# Interface changes in a nanobody designed against a diphosphohydrolase domain protein

The target was a dATP/dGTP diphosphohydrolase N-terminal domain-containing protein from a marine sediment metagenome. Its largely helical site combined aromatic side chains with polar and charged ones. All structures and binding effects described here were computed, not measured.

Target sequence: MSREQILNGISVERNRQDGLWGNDFDDKNTPNDWVAYVNNYLAQGAYDGRSEEYTVEKFRIALVKAATICVAAIEAIDRNGKCADRHYDKKENETILEEN

Starting nanobody: QVQLQESGGGLVQAGGSLRLSCAASGTSLSNSDAGWYRQAPGKERELVASITLAGRTDYADSVKGRFTISRDNAKNTVYLQMNSLKPEDTAVYYCAVRSFNVDSEFIVEQYWGQGTQVTVSS

Predicted structure:
Amino acid sequence: MSREQILNGISVERNRQDGLWGNDFDDKNTPNDWVAYVNNYLAQGAYDGRSEEYTVEKFRIALVKAATICVAAIEAIDRNGKCADRHYDKKENETILEEN
Amino acid sequence: QVQLQESGGGLVQAGGSLRLSCAASGTSLSNSDAGWYRQAPGKERELVASITLAGRTDYADSVKGRFTISRDNAKNTVYLQMNSLKPEDTAVYYCAVRSFNVDSEFIVEQYWGQGTQVTVSS
């Protein structure tokens, strides 16, 4: 599969999720949220030793899903000029949430 | 398949507290966002509280400072601690989970519980 075909597959997958994931949710994600979603998929694609058929195709699917999350993150950054702020930039009425 | 079972609802006096639980099976909360929604009779279902995979919480303005969402991934359970309850909190409360599972056909799938009734008397 060519690079162009792989990139098109990621684009198709990104379009499929638009109905499940709105910009309102994406725009609230901090860098830590985006990293957590990407890392979650990468971890799920890692070899676990339990299913031989599972390792190769699952890893490829995990990579595509992680890449799709990266596309969504870049789109959110480009829409807003930044990620959602970490809690230290947020001066709401509640306590500072920068730790824990 | 995936099942979400809420518990902890009931009748309580205004100013009281309840703790709702949502036990998940068939999916892991460690791979998921979770939230609580509520629906009062004749009203639309509304988001009350959510917690992301990374642990970031959000609350509806009407419950901020009174409700706390949390989860225990080891027990595969999400909680809603509801303090200082008011009659307007009366509703059916639904657990919702957004699962980011590599085995799913879609990048994210959302699941719903059956609901638990919370009734706050004055």

Numbering was sequential along each chain, without an antibody scheme. Initially, binder CDR1 and CDR2 met the target between K28 and N40, while CDR3 reached target Y41, Q44, K65 and their surroundings. Each round mutated the best design so far, called the reference, and was compared with it.

## The aromatic patch and its borders

In round 1, with N31->L, D33->F, R56->D and F100->V, the complex was predicted to form far less readily. No reliable pose emerged. Binder D33 had hydrogen-bonded to target Y37, and binder R56 had formed a salt bridge with target D33, so the charge reversal at 56 may have introduced repulsion.

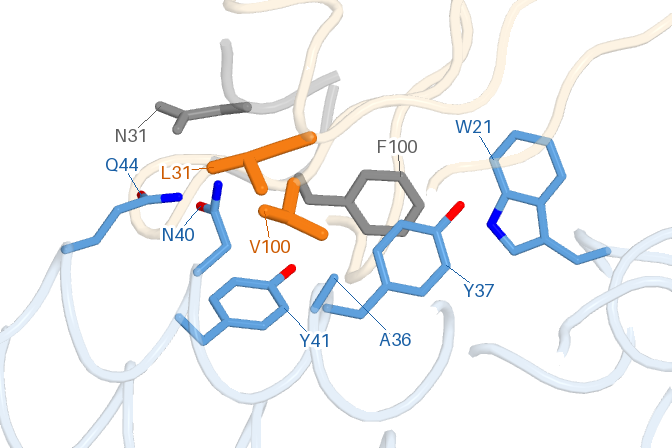
F100->V and N31->L near target Y37, N40 and Y41, with old side chains gray, new ones orange and target residues blue. Dashes in these pictures mark polar contacts in a single prediction; the text counts only contacts that most of the models share.

With F100->I and I107->F in round 2, the binder was expected to bind less avidly. Its placement was uncertain. Binder F100 had rested against target W21, Y37 and Y41, an aromatic patch that isoleucine may fit less well than a flat ring.

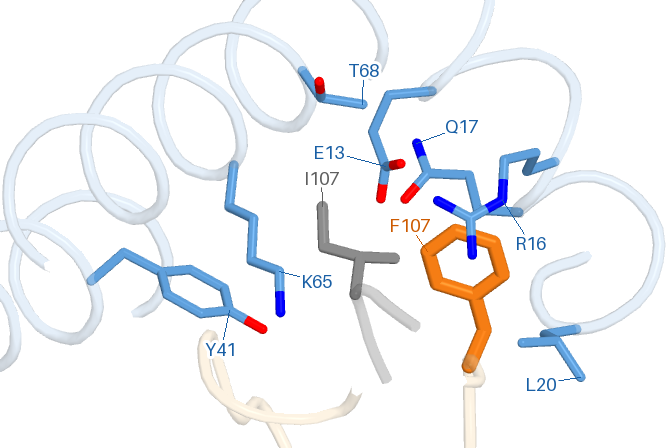
I107->F, laid onto the reference pose, near target Q17, Y41 and K65.

Round 3's N31->Y, F100->N and S104->G were computed to be unfavorable for binding. In a shifted pose, binder Y31 met target Q44 instead of N40, binder N100 lacked the contact with target W21, and binder positions 101, 102 and 104 lost backbone hydrogen bonds to target K65. New contacts between binder Q110 and target W21 apparently did not compensate.

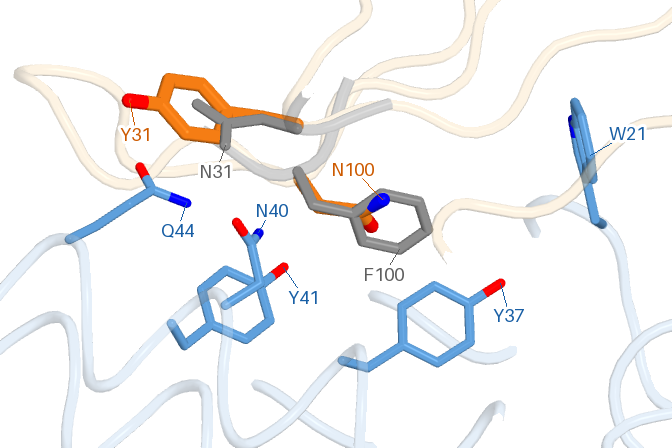
F100->N and N31->Y near target W21, Y37, Y41 and Q44.

After N31->R, N101->D and I107->G in round 4, the complex was predicted to form more readily, and this design became the reference. The longer binder R31 reached target Q44 as well as N40. Binder D101 lost the backbone bond to target K65, and G107 gave up isoleucine's broad packing. Elsewhere, binder D33 gained contact with target W21 and F25, and binder T52 with F25. Removing bulk may have let the loops settle differently, although no mutation was isolated.

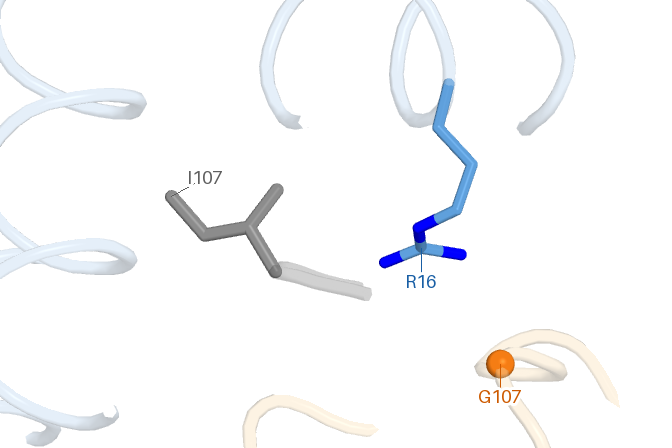
I107->G near target R16, with the old binder laid onto the new pose.

## CDR2 and the neighboring loops

With D33->H, R56->K and V108->A in round 5, the binder was expected to bind much less avidly. It could not be placed reliably. Binder R56 had bonded to the target's K28 backbone, N29 and D33, a network that lysine's single amino group probably could not reproduce.

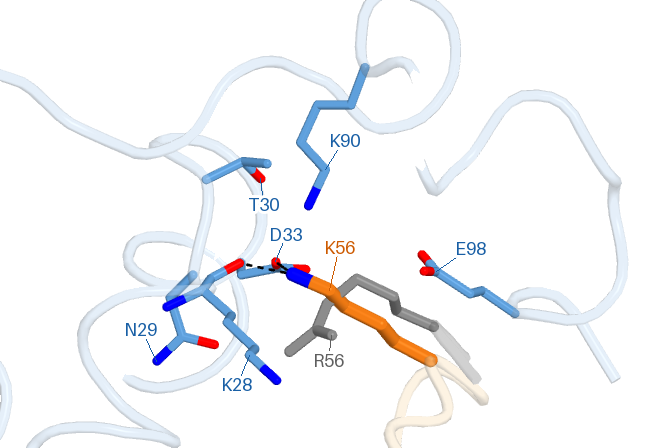
R56->K near target K28, N29, T30 and D33.

In round 6, L53->E and V102->N were modelled as strongly unfavorable for binding. No dependable structure resulted. Binder L53 had lain against target A36, Y37 and N40, and binder V102 against target Y41, Q44, K58 and A62. Burying polar replacements there would plausibly cost hydration without supplying suitable partners.

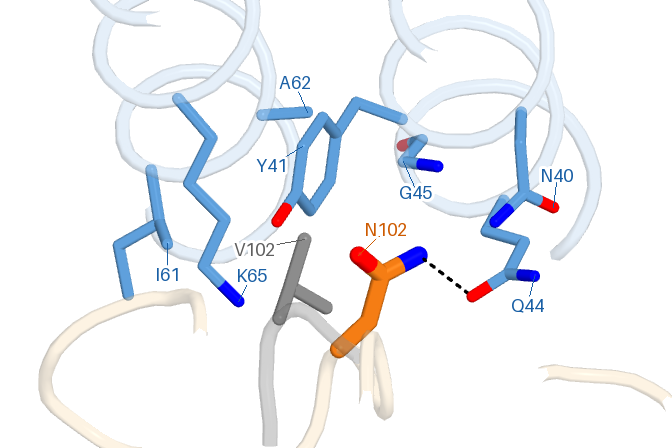
V102->N near target Y41, Q44 and A62.

When the binder underwent T52->D, F100->I and D103->S in round 7, the complex was predicted to form far less readily. The pose was unresolved. The mutations put an acid where binder T52 had hydrogen-bonded to acidic target D33, removed the ring at 100, and eliminated the charge paired with target K58. Any of these could have contributed.

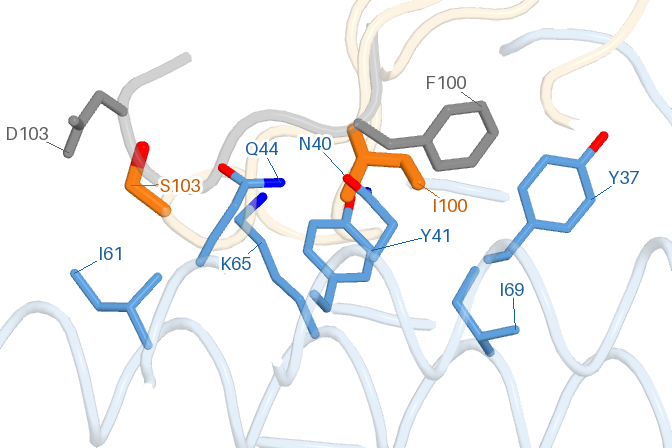
F100->I and D103->S, laid onto the reference pose, near target Y37, Y41 and Q44.

With R31->K, G35->D and D103->N in round 8, less avid binding was expected. Binder K31 only grazed target N40 and Q44, neutral N103 lost the salt bridge to target K58, and binder D35 found no lasting partner. Target F25 also lost contact with binder D33 and T52, reversing a gain from round 4.

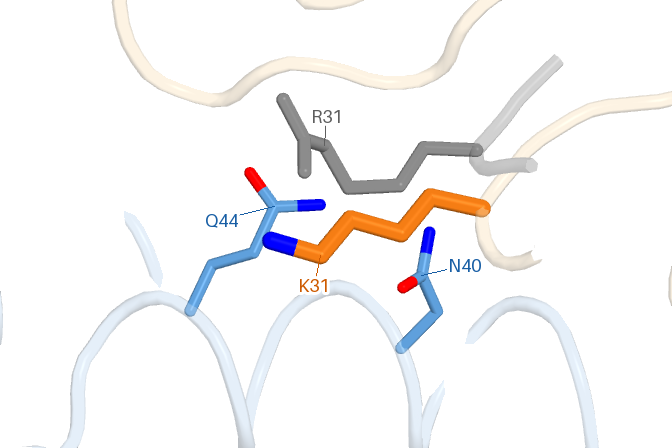
R31->K beside target N40 and Q44.

Round 9's D33->H, R56->K, S99->T and Q110->L were computed to be unfavorable for binding. The pose moved, and binder K56 lay against target T30 without arginine's polar network, consistent with the reading of round 5. Binder H33 still hydrogen-bonded to target Y37, but nonpolar L110 lost the hydrogen bond to target W21.

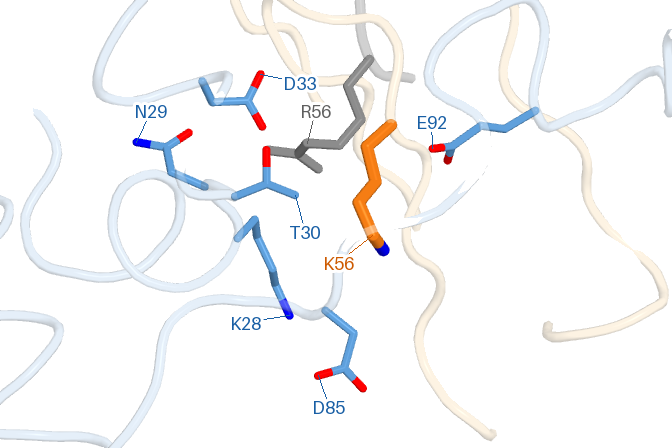
R56->K with target K28, N29, T30 and D33.

## CDR3 and the flanking surfaces

After V102->I and E105->P in round 10, the complex was predicted to form more readily, and both mutations were carried forward. Binder I102 kept the backbone bond to target Q44 and packing against Q44, K58 and A62, though not Y41. Binder position 105 had no persistent contact before or after. The contacts did not explain the gain, although proline may have stiffened the loop.

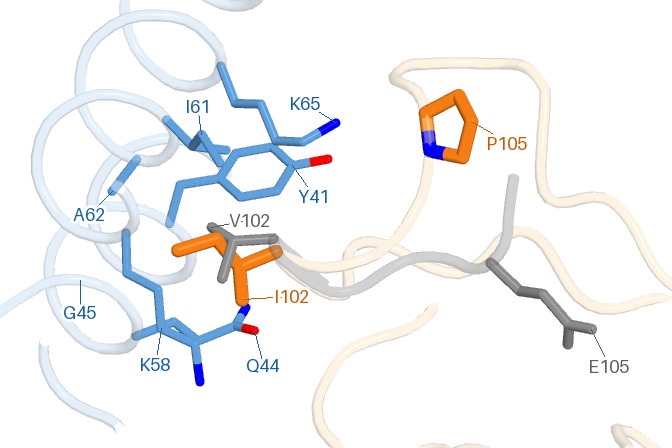
V102->I and E105->P with target Q44, K58 and A62.

With L53->I, D58->S, I102->V and F106->Y in round 11, the binder was expected to bind far less avidly. Binder I53 kept leucine's partners, V102 touched more of the target, and Y106 met target R16. However, binder S58 lost the salt bridge to target K28, the pose shifted, and packing against target F25 diminished. These losses may have outweighed the added contacts.

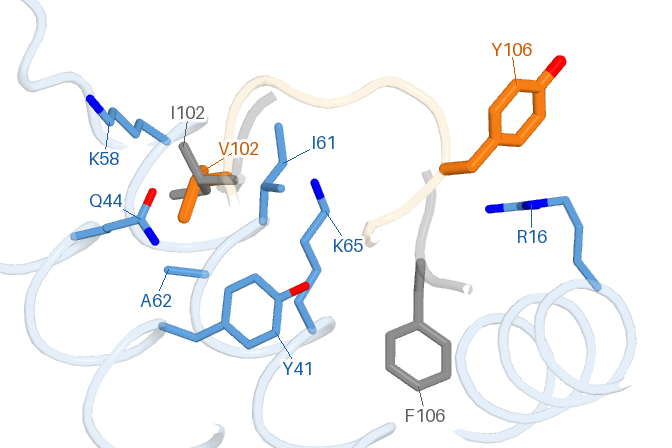
I102->V and F106->Y near target R16, Y41, Q44 and K65.

In round 12, R56->K, R98->F, I102->N and F106->S were modelled as highly unfavorable for binding. No trustworthy pose was obtained. Besides altering the network at binder 56 and making 102 polar, the mutations removed binder R98's salt bridge to target D26, leaving several plausible causes.

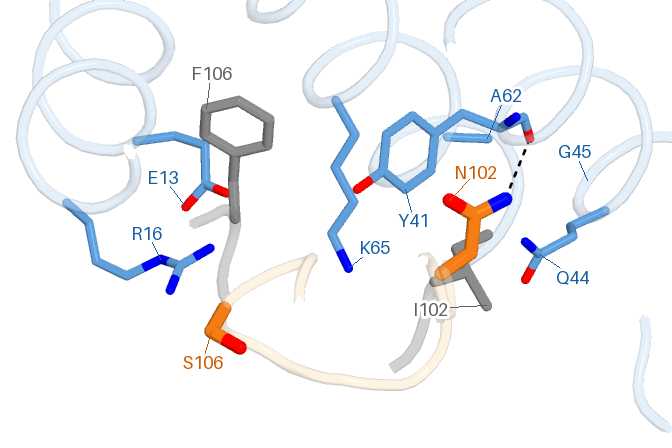
I102->N and F106->S near target E13, Q44, A62 and K65.

Following A34->V, Y59->D, V108->A and Q110->T in round 13, the complex was predicted to form more readily, and this design became the reference. Binder Q110 had simply rested against target W21, whereas T110 hydrogen-bonded to target D18 and W21 and packed against L20 and W21. Threonine's hydroxyl and methyl groups plausibly suited this mixed surface, though its effect was not isolated. Binder A108 gained contact with target R16, while binder V34 only brushed W21 and binder D59 had no stable partner.

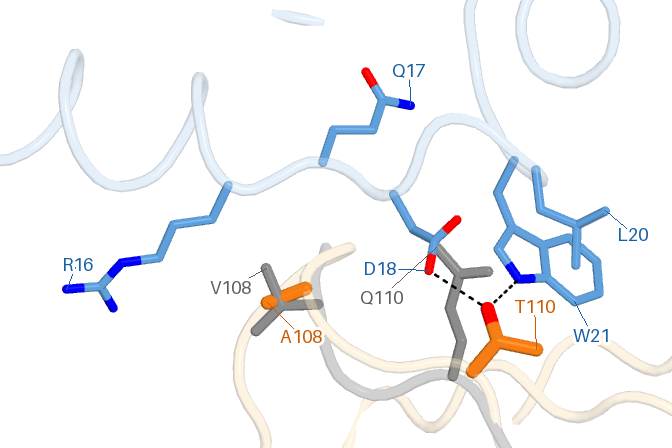
Q110->T and V108->A near target R16, D18, L20 and W21.

With I102->L and P105->E in round 14, the binder was expected to bind about as before, and the reference was retained. Binder L102 kept target Q44 and A62 as partners while exchanging K58 for Y41 and I61. Binder E105 made only glancing contact. This suggested that leucine was tolerated and proline was not essential.

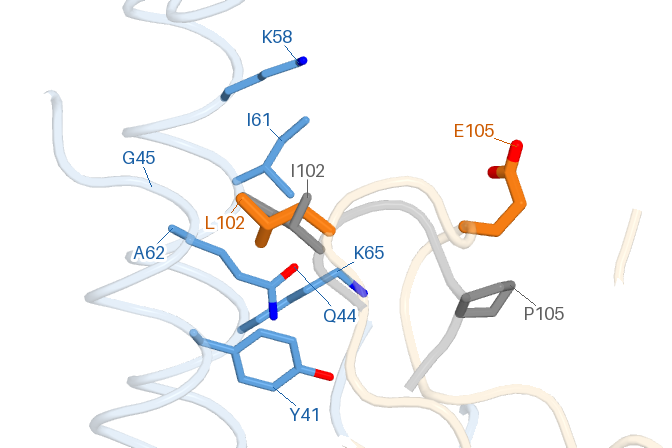
I102->L and P105->E near target Y41, Q44, I61 and A62.

Round 15's D33->N, F100->V, I102->F and T110->S were computed to be strongly unfavorable for binding. The binder's position remained uncertain. Valine may have been too small to cover target Y37 and Y41, and phenylalanine too bulky beside target Q44 and A62. The other mutations also altered residues that had touched target W21.

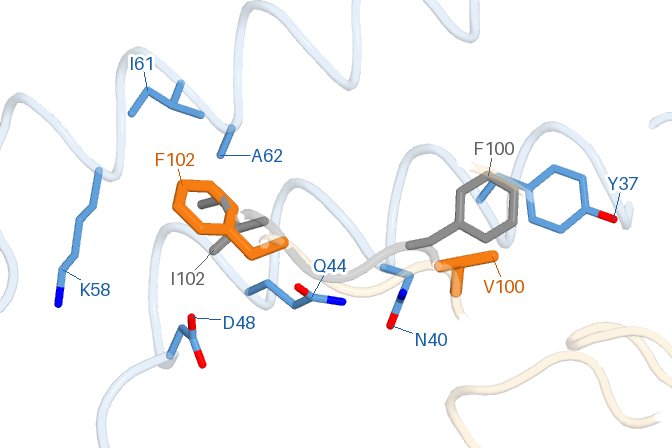
I102->F and F100->V near target Y37, Q44 and A62.

After L53->I, D58->Y, I102->L and S104->G in round 16, the complex was predicted to form far less readily. Binder I53 retained only target Y37, and binder Y58 touched target K28 without a salt bridge. Binder L102 and G104 kept their backbone bonds, which pointed to the CDR2 mutations as the likelier cause.

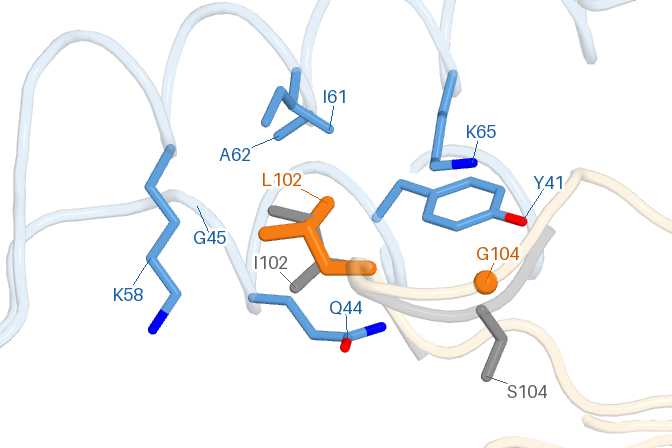
I102->L and S104->G near target Q44, A62 and K65.

## The whole interface

The best design came from round 13 and carried N31->R, A34->V, Y59->D, N101->D, V102->I, E105->P, I107->G, V108->A and Q110->T. It was predicted to bind far better than the starting nanobody, with a confidently modelled interface.

Final sequence: QVQLQESGGGLVQAGGSLRLSCAASGTSLSRSDVGWYRQAPGKERELVASITLAGRTDDADSVKGRFTISRDNAKNTVYLQMNSLKPEDTAVYYCAVRSFDIDSPFGAETYWGQGTQVTVSS

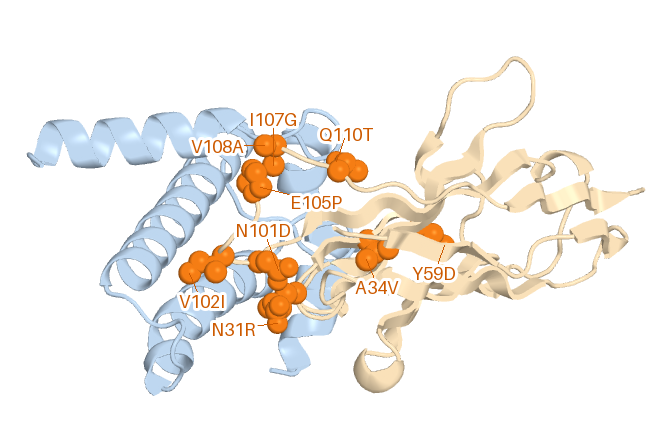
The final complex, with the target pale blue, the binder pale orange and side chains that differ from the start as orange spheres.

Because mutations always came in groups, preferences at single positions remained inferences. At the center, the predictions favored binder F100 against target Y37 and Y41, leucine at binder 53 against target A36, Y37 and N40, and isoleucine or leucine at binder 102 beside target Q44 and A62.

Around this core, they favored complementary polar groups: binder R56 with target D33, binder D58 with target K28, binder R98 with target D26, and binder D33 with target Y37. Gains accompanied arginine at binder 31, small residues at 107 and 108, and threonine at 110 facing the target's D18 to W21 stretch.

The predictions disfavored combinations that removed the ring at binder 100, put polar side chains at 53 or 102 or a ring at 102, or gave up the CDR2 salt bridges. Even the conservative R56->K and L53->I appeared only in designs predicted to bind less well.